Target, an endospore appendages core domain-containing protein from Bacillaceae: MCGVYSDSGSACCPQAQIVQEEICGNINELLVAETLWEAPAGSYVSATFQVFNSASSAGSIVTAGDVVLTALPGNTVSESVNNPTLFTVTTLAGITGTYCITLYKRVLA

Starting binder, a nanobody (VHH) of 115 residues: EVQLVESGGGLVQAGESLRLSCAASGSIPSLTQAGWYRQPPGKQREGVAAIVNGWILTYAESVKGRFAISKANAKNTVYLQMNSLRPEDTAVYYCKVLEGSISYWGQGTQVTVSS

Predicted complex (target, then binder):
């Protein structure tokens, strides 16, 4: 919220801008509760977490932290959450997959 | 501080069973993310079983149907029941617990399965 004064100018305080960041990577096999991303509380407004599990994989990819997703072979799953802090992955079968995290944070100029 | 103490390893014959225990000292509220790795002789460490989000159980394909992971929150303990053991299951077994963003590892317990 802008402050109390209005001097015919519009810039008594800057408007918040939303900045997008994207982090993607490969998910290789044999991970047990492996942290792929973390941030202190309040660092980001929201995030979308996405996991793709290849059709050639022997099993599922399970996520934890702010989102709980199960990606069966051949499927992409995703979920958006507010105030994200933690994203972990567990894979115990022969897995080929990828993940992408789209992060949004508020920046004041 | 969290300290993990593994027990239950040993020498057994193929087809027998063992139960590994991993007792956590200190304050781990719920054991929501925990599991077992193993390191066979001369090979890289591999995942065996895990508990995710407190109740989701997942297993390596090579142990599915033979091994069962469980936990007792009141005892701060994670278990690995290993049935129908094979010589290929010979390895040092390690417990892993994730608390927040920090991973803790046990010291390892040797399991040797003779043919």
């Amino acid at each position: 919220m802008c402050g109390v004064y209005s001097d015919s100018g519009s810039a008594c305080c800057p408007q918040a801008q939303i900045v997008q960041e994207e982090i993607c990577g490969n998910i290789n096999e044999l991970l047990v509760a492996e942290t792929l991303w973390e941030a202190p509380a309040g660092s980001y407004v929201s995030a979308t977490f996405q996991v793709f599990n290849s059709a050639s994989s022997a099993g599922s990819i399970v996520t934890a932290g702010d989102v709980v997703l199960t990606a069966l072979p051949g499927n992409t799953v995703s979920e958006s959450v507010n105030n994200p802090t933690l994203f972990t992955v567990t894979t115990l079968a022969g897995i080929t997959g990828t993940y992408c995290i789209t992060l949004y944070k508020r920046v004041l100029a | 501080e969290v300290q993990l103490v593994e027990s239950g390893g040993g020498l057994v014959q193929a087809g027998e069973s063992l139960r590994l225990s991993c007792a956590a000292s200190g304050s781990i509220p719920s054991l929501t993310q925990a599991g077992w790795y193993r390191q066979p002789p001369g090979k890289q460490r591999e995942g065996v079983a895990a508990i995710v989000n407190g109740w989701i159980l997942t297993y390596a394909e090579s142990v599915k149907g033979r091994f069962a992971i469980s936990k007792a929150n009141a005892k701060n303990t994670v278990y690995l029941q290993m049935n129908s053991l094979r010589p290929e299951d010979t390895a040092v077994y390690y417990c892993k617990v994730l608390e927040g963003s920090i991973s803790y590892w046990g010291q390892g317990t040797q399991v040797t399965v003779s043919s």

The site combined strand residues of the target (Glu34, Thr35, Glu38, Val62, Ala64, Leu86, Thr88 and Thr90) with loop residues (Glu29 through Ala33, Gly65, Val68, Thr85 and Leu92). Much of it was nonpolar, punctuated by hydroxyl groups and acidic side chains. The nanobody met it with all three complementarity-determining regions (CDRs) and with framework residue Tyr37. Numbering is sequential along each chain, rather than by an antibody scheme.

Nothing was tested at the bench, and all structures and binding effects are a model's predictions. Each mutant was made from, and compared with, the best design up to that point, called the parent sequence. Substitutions always refer to the binder.

The first mutant was Val52Gln + Lys96Val. In CDR2, Val52 had rested against target Val62 and Thr90, while Lys96 in CDR3 had formed a salt bridge with target Glu34 and a hydrogen bond to the backbone of target Val32. Predicted binding was greatly reduced, and no reliable complex emerged. Valine can make neither of lysine's polar contacts, and glutamine brings an amide to a largely nonpolar patch, so either could have been responsible.

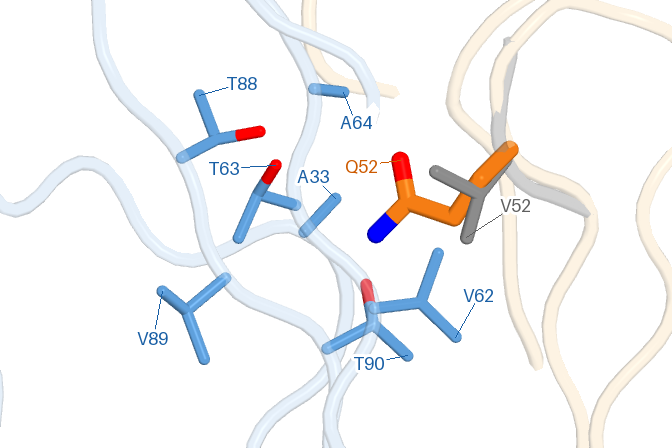
Val52Gln overlaid on the parent's pose near target Val62, Ala64 and Thr90, with the old side chain gray, the new one orange and target residues blue. Each close-up shows one of several predicted models, with close polar atoms joined by dashes; the text counts only contacts that most of the models share.

In Ala34Tyr + Val52Ile, the CDR1 alanine had only grazed target Val32, and the valine had lain on target Val62 and Thr90. The pair reduced predicted binding and left the placement uncertain. Tyrosine may have been too bulky for an alanine's space, although the isoleucine was not tested separately.

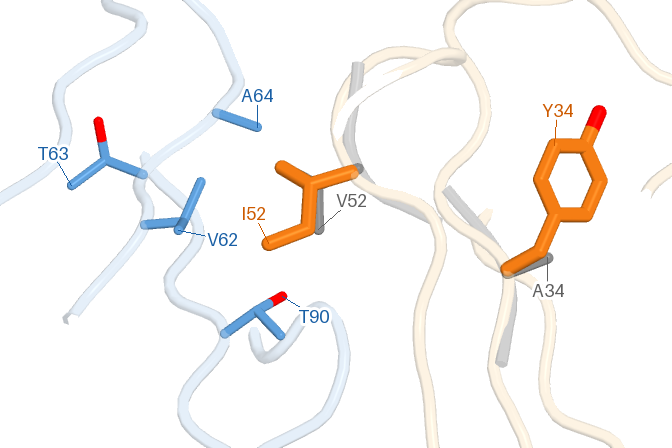
Ala34Tyr + Val52Ile overlaid on the parent's pose, with target Val62, Ala64 and Thr90.

Asn53Thr + Leu98Phe involved two loops. Asn53 in CDR2 had hydrogen-bonded to the backbone of target Thr63 and touched target Ala64 and Val68; Leu98 in CDR3 had leaned on target Ala33 and Thr88. A large reduction in predicted binding followed, with no dependable binding geometry. The shorter threonine might not have reached the backbone, or the rigid phenyl ring might have crowded the interface.

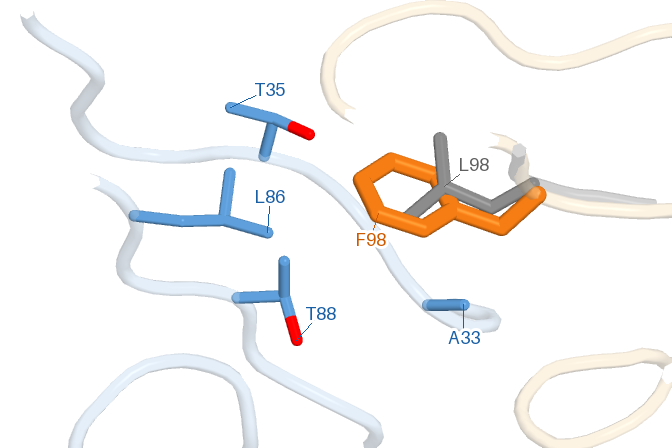
Leu98Phe overlaid on the parent's pose, beside target Ala33, Leu86 and Thr88.

Gly35Thr added a side chain to a CDR1 position that had made faint contact with target Val32. Predicted binding was sharply reduced, and the model could not place the mutant with confidence. A branched side chain may not have fitted so near the target, or may have disturbed the nanobody's own packing.

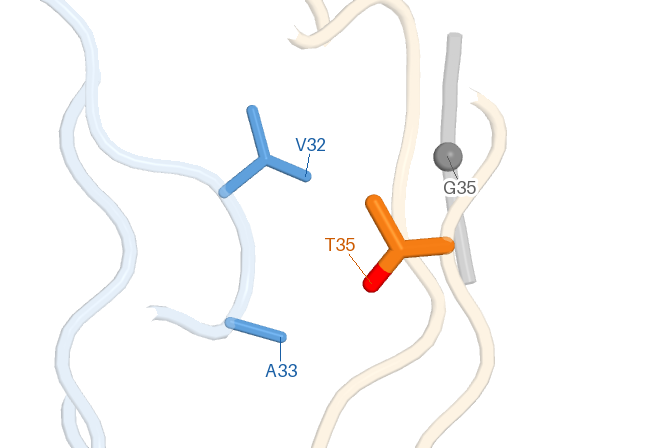
Gly35Thr with target Val32 and Ala33.

Val52Leu + Ser101Thr enlarged both the valine on target Val62 and Thr90 and the CDR3 serine that hydrogen-bonded to target Glu38. Predicted binding was improved, and this mutant became the parent sequence. Leu52 kept the valine's contacts and also reached target Ala33 and Ala64, while Thr101 lay against target Thr35 and Glu38 without the serine's hydrogen bond. Nearby, Asn53 gained a bond to the backbone of target Gly65, and Ile56 took over its contact with target Val68. Gln33 lost a hydrogen bond to target Thr88. Broader nonpolar packing plausibly outweighed the losses, but the two substitutions shared the credit.

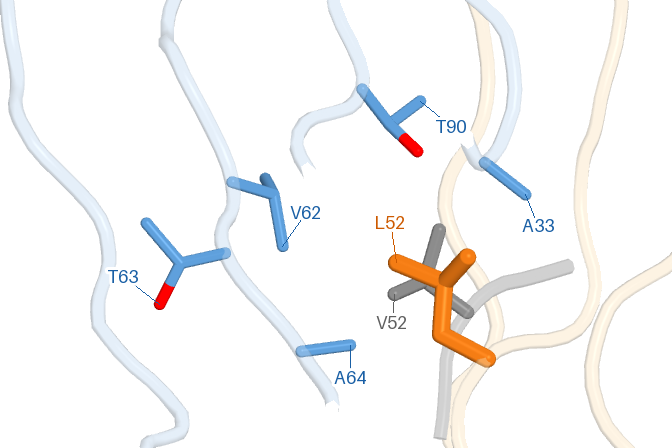
Val52Leu among target Ala33, Val62, Ala64 and Thr90.

Thr101Asn replaced the threonine now resting on target Thr35 and Glu38. Predicted binding was essentially unchanged, and the parent sequence was retained. Asparagine touched and hydrogen-bonded to target Glu38 but gave up target Thr35, apparently an even trade.

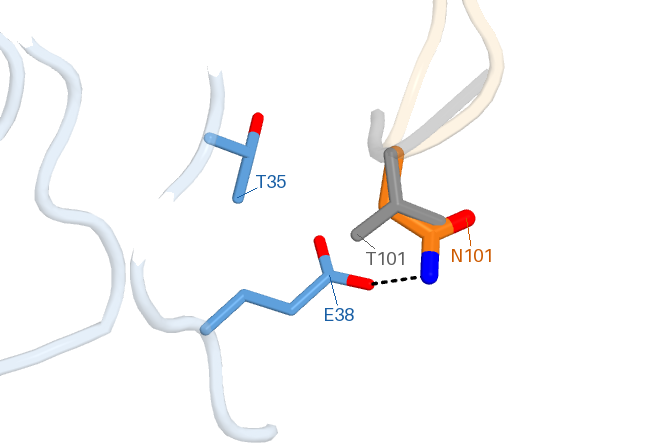
Thr101Asn beside target Thr35 and Glu38.

Gln33Glu + Thr101Asn combined that same substitution with one in CDR1, where Gln33 had brushed target Ala33, Ala64, Gly65, Leu86 and Thr88. Here predicted binding was strongly reduced, and no trustworthy complex was obtained. Since the asparagine alone had been tolerated, suspicion fell on the negative charge introduced among these uncharged residues.

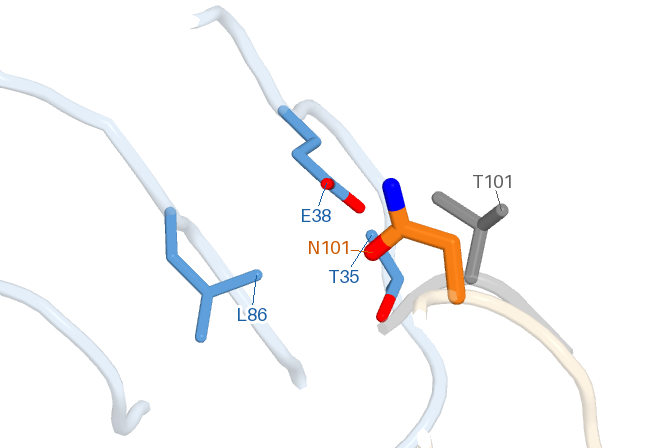
Thr101Asn overlaid on the parent's pose, with target Thr35, Glu38 and Leu86.

Ile56Glu + Leu57Thr altered adjacent CDR2 residues. Ile56 had contacted target Val68, whereas Leu57 had no lasting partner on the target. Predicted binding was reduced, with the binder's position left in doubt. A carboxylate is a poor partner for valine, though an indirect effect of the threonine could not be excluded.

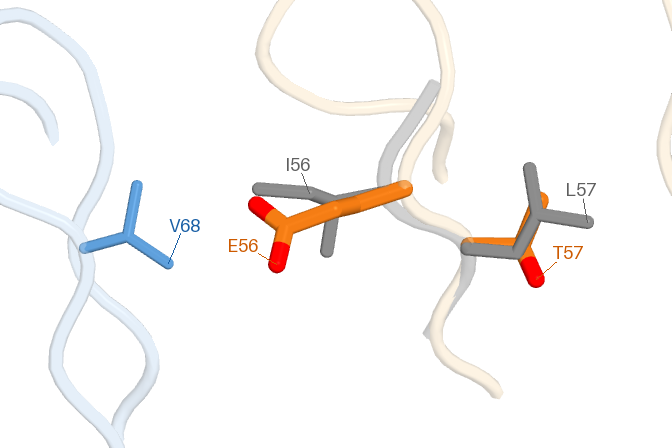
Ile56Glu + Leu57Thr overlaid on the parent's pose near target Val68.

Ala34Gly + Ser103Pro concerned the margins of the interface. Ala34 no longer touched the target consistently, and Ser103 in CDR3 only skimmed target Glu34. Predicted binding was greatly improved, making this the new parent sequence. Neither new residue made a persistent target contact, but Gln33 settled against target Thr88 and recovered its hydrogen bond, while Leu52 lost touch with target Thr90. These contacts hardly explained so large a gain. Glycine permits more backbone conformations and proline fewer, so either or both may have adjusted how the loops were presented.

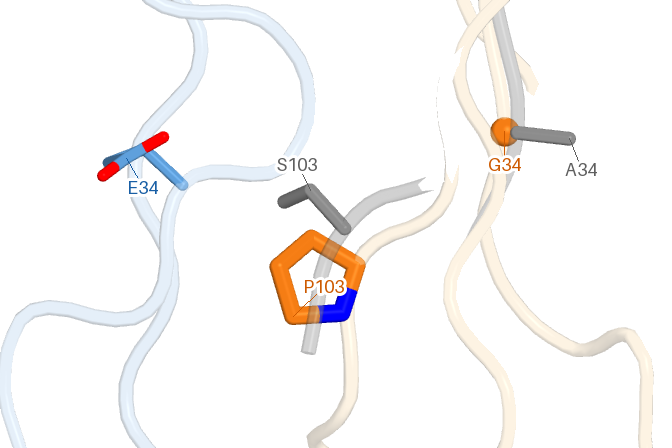
Ala34Gly + Ser103Pro, shown with target Glu34.

Gln33Glu was then made alone, at a residue that now both touched and hydrogen-bonded to target Thr88. It brought a severe reduction in predicted binding. The glutamate lay against target Ala33 and lost its hold on target Thr88. The two side chains are nearly the same shape, so chemistry was the likely cause: glutamate lacks the amide's hydrogen-bond donor, and its charge is costly to shield from water.

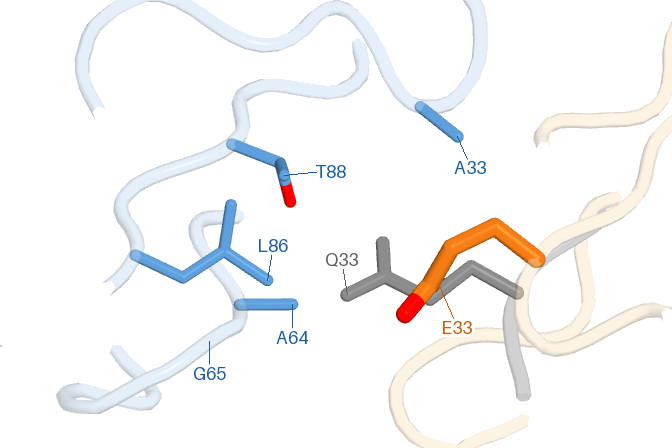
Gln33Glu among target Ala33, Ala64, Leu86 and Thr88.

Gln33Glu + Leu98Ala changed the glutamine bonded to target Thr88 together with the leucine lying on target Ala33. Predicted binding was again much reduced, this time without a credible complex. The glutamate could account for the loss, leaving the effect of the smaller alanine unknown.

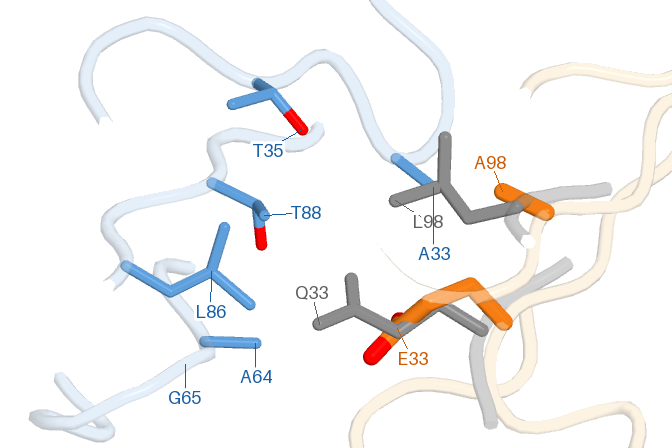
Gln33Glu + Leu98Ala with target Ala33, Thr35, Leu86 and Thr88.

Thr58Ile affected a CDR2 residue in loose contact with target Val62, Thr90 and Leu92. Predicted binding was improved, and the substitution was carried into the parent sequence. Ile58 packed against target Val62 and Leu92, although Tyr37 lost contact with target Leu30 and Leu98 with target Ala33. Isoleucine keeps threonine's branched shape but has an ethyl group in place of the hydroxyl, which probably suited these two hydrophobic neighbors better.

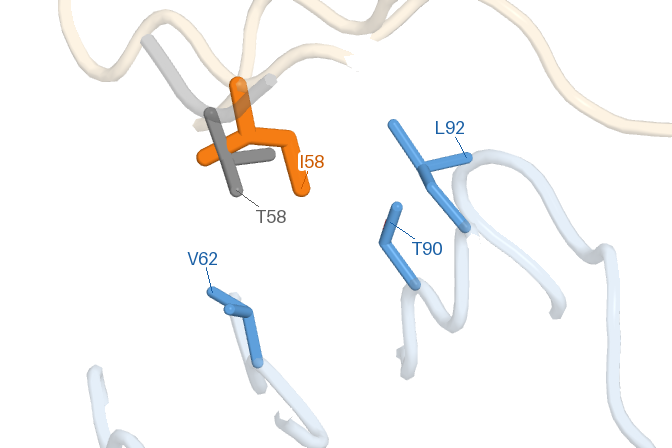
Thr58Ile beside target Val62, Thr90 and Leu92.

In Gln33Glu + Ile56Glu, acidic residues replaced the partners of target Thr88 and Val68, respectively. Predicted binding was heavily reduced, and the model found no convincing arrangement. Both charges faced uncharged surfaces, and the first had already been damaging alone.

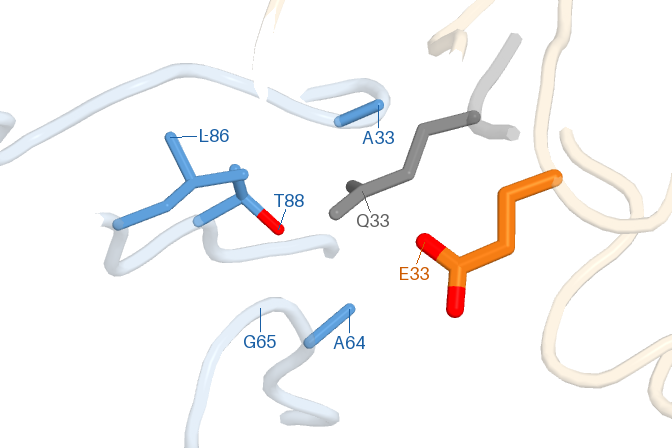
Gln33Glu with target Ala33, Ala64, Gly65 and Thr88.

Gln33Glu + Thr101Asn was revisited in the current parent sequence, where Gln33 still bonded to target Thr88, and Thr101 hydrogen-bonded to target Glu38 and packed against it and target Leu86. As before, predicted binding was greatly reduced and the placement unreliable. The intervening substitutions had evidently not made the pair acceptable, with the glutamate still the likelier cause.

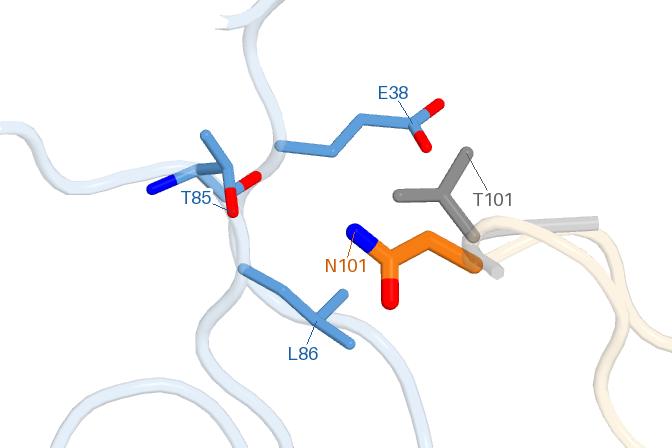
Thr101Asn overlaid on the parent's pose, with target Glu38, Thr85 and Leu86.

Leu98Glu replaced a leucine that by now only lightly touched target Ala33, Thr35 and Thr88. Predicted binding was reduced. Glu98 hydrogen-bonded to the side chain and backbone of target Thr35, but it also pressed against the like-charged target Glu34. Gln33, Lys96 and Thr101 lost hydrogen bonds to target Thr88, the target Ala33 backbone and target Glu38, respectively. Repulsion and these losses seemed to outweigh the new bonds, even with added packing of Tyr37 on target Leu30 and Thr101 on target Thr35.

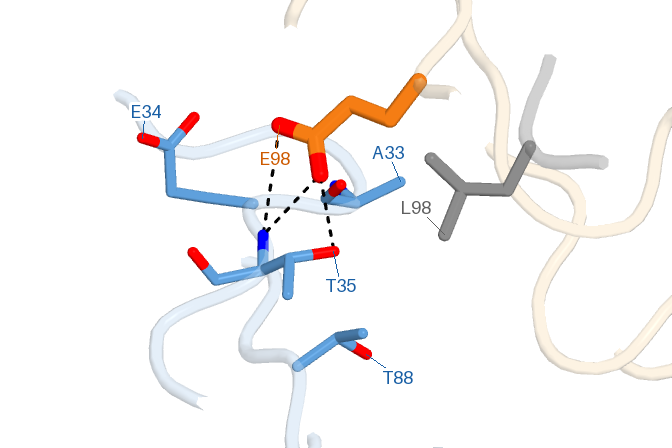
Leu98Glu near target Ala33, Glu34, Thr35 and Thr88.

Ile56Glu + Thr101Asn changed the isoleucine on target Val68 and the threonine on target Glu38 and Leu86. The result was a large reduction in predicted binding, with no well-defined complex. The earlier tolerance of asparagine pointed toward the glutamate, although that tolerance had been seen in a different parent sequence.

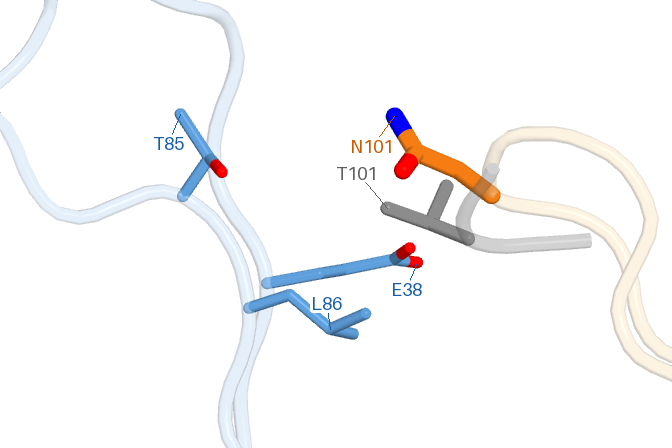
Thr101Asn overlaid on the parent's pose near target Glu38 and Leu86.

Ile58Gly + Thr101Asn removed the side chain covering target Val62 and Leu92, and again exchanged the threonine at target Glu38 and Leu86. Predicted binding was far reduced, and the docking was uncertain. Glycine could not supply the hydrophobic packing of isoleucine, which probably explained much of the loss.

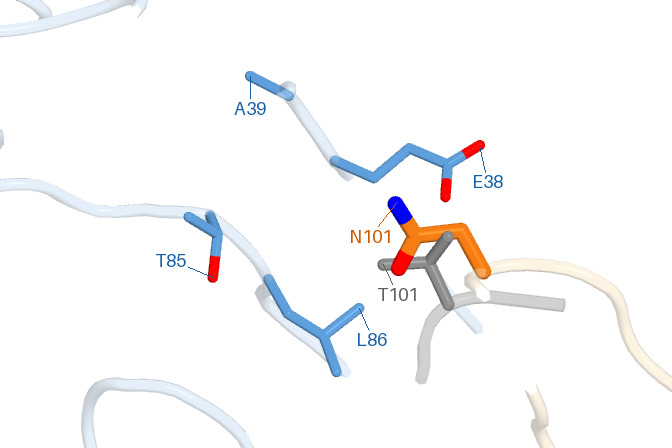
Thr101Asn overlaid on the parent's pose, beside target Glu38, Ala39 and Leu86.

Ile56Glu by itself altered only the residue resting on target Val68. Predicted binding was strongly reduced, and no confident placement remained. This substitution therefore needed no partner to do harm, presumably because it exchanged a hydrophobic contact for an uncompensated charge.

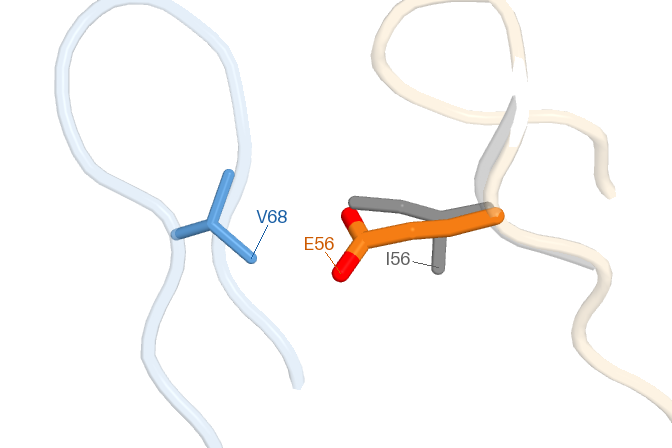
Ile56Glu overlaid on the parent's pose next to target Val68.

Thr32Glu + Ile58Gly paired a CDR1 residue that had no regular target contact with the isoleucine on target Val62 and Leu92. Predicted binding was markedly reduced, again without a reliable complex. Both mutants containing Gly58 had thus fared badly, consistent with a need for nonpolar bulk there, although the added charge may also have contributed.

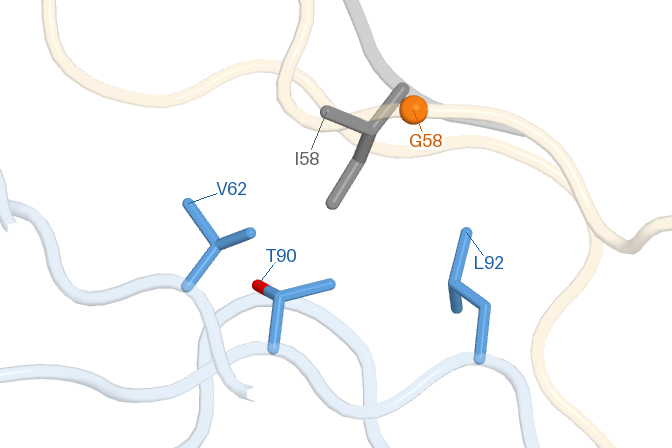
Ile58Gly overlaid on the parent's pose, with target Val62, Thr90 and Leu92.

The best design overall carried Ala34Gly + Val52Leu + Thr58Ile + Ser101Thr + Ser103Pro. Its predicted binding was greatly improved over the start, and its interface was modelled with confidence.

Final sequence: EVQLVESGGGLVQAGESLRLSCAASGSIPSLTQGGWYRQPPGKQREGVAAILNGWILIYAESVKGRFAISKANAKNTVYLQMNSLRPEDTAVYYCKVLEGTIPYWGQGTQVTVSS

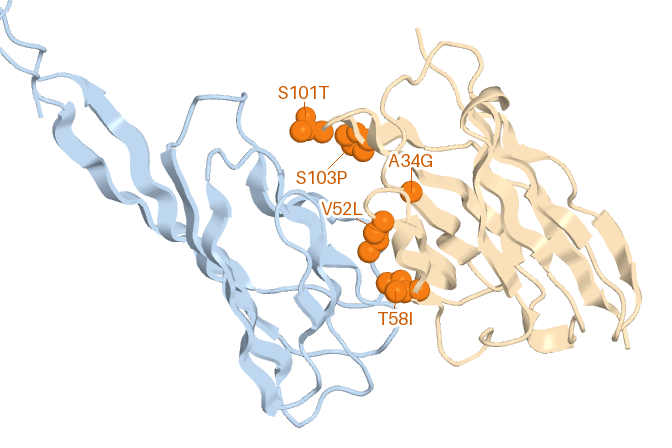
The whole final complex, with the target pale blue, the binder pale orange and the side chains that differ from the start as orange spheres.

Against this target, the predictions favored hydrophobic side chains in CDR2: Leu52 on target Ala64, Ile56 on target Val68, and Ile58 on target Val62 and Leu92. Around them, they favored a neutral amide at position 33 for target Thr88, and a small polar residue at 101 for target Glu38, where threonine and asparagine had performed alike. Gly34 and Pro103 were favored as a pair, apparently for indirect reasons.

The preferred design also kept contacts whose individual worth was not isolated. Lys96 paired its positive charge with target Glu34 and bonded to the backbone of target Val32 and Ala33, and Asn53 bonded to the backbone of target Gly65. In the framework, Tyr37 lay on target Leu31 and Val32 and bonded to the latter's backbone, Gln44 and Glu46 flanked target Leu30, and Gly47 joined that leucine through a backbone hydrogen bond.

The predictions disfavored glutamate at binder positions 33, 56 and 98, threonine in place of Gly35 and, less certainly, loss of the side chain at 58. Overall, they favored close nonpolar packing edged with hydrogen bonds, with negative charge kept away from the target's hydrophobic patch and its Glu34.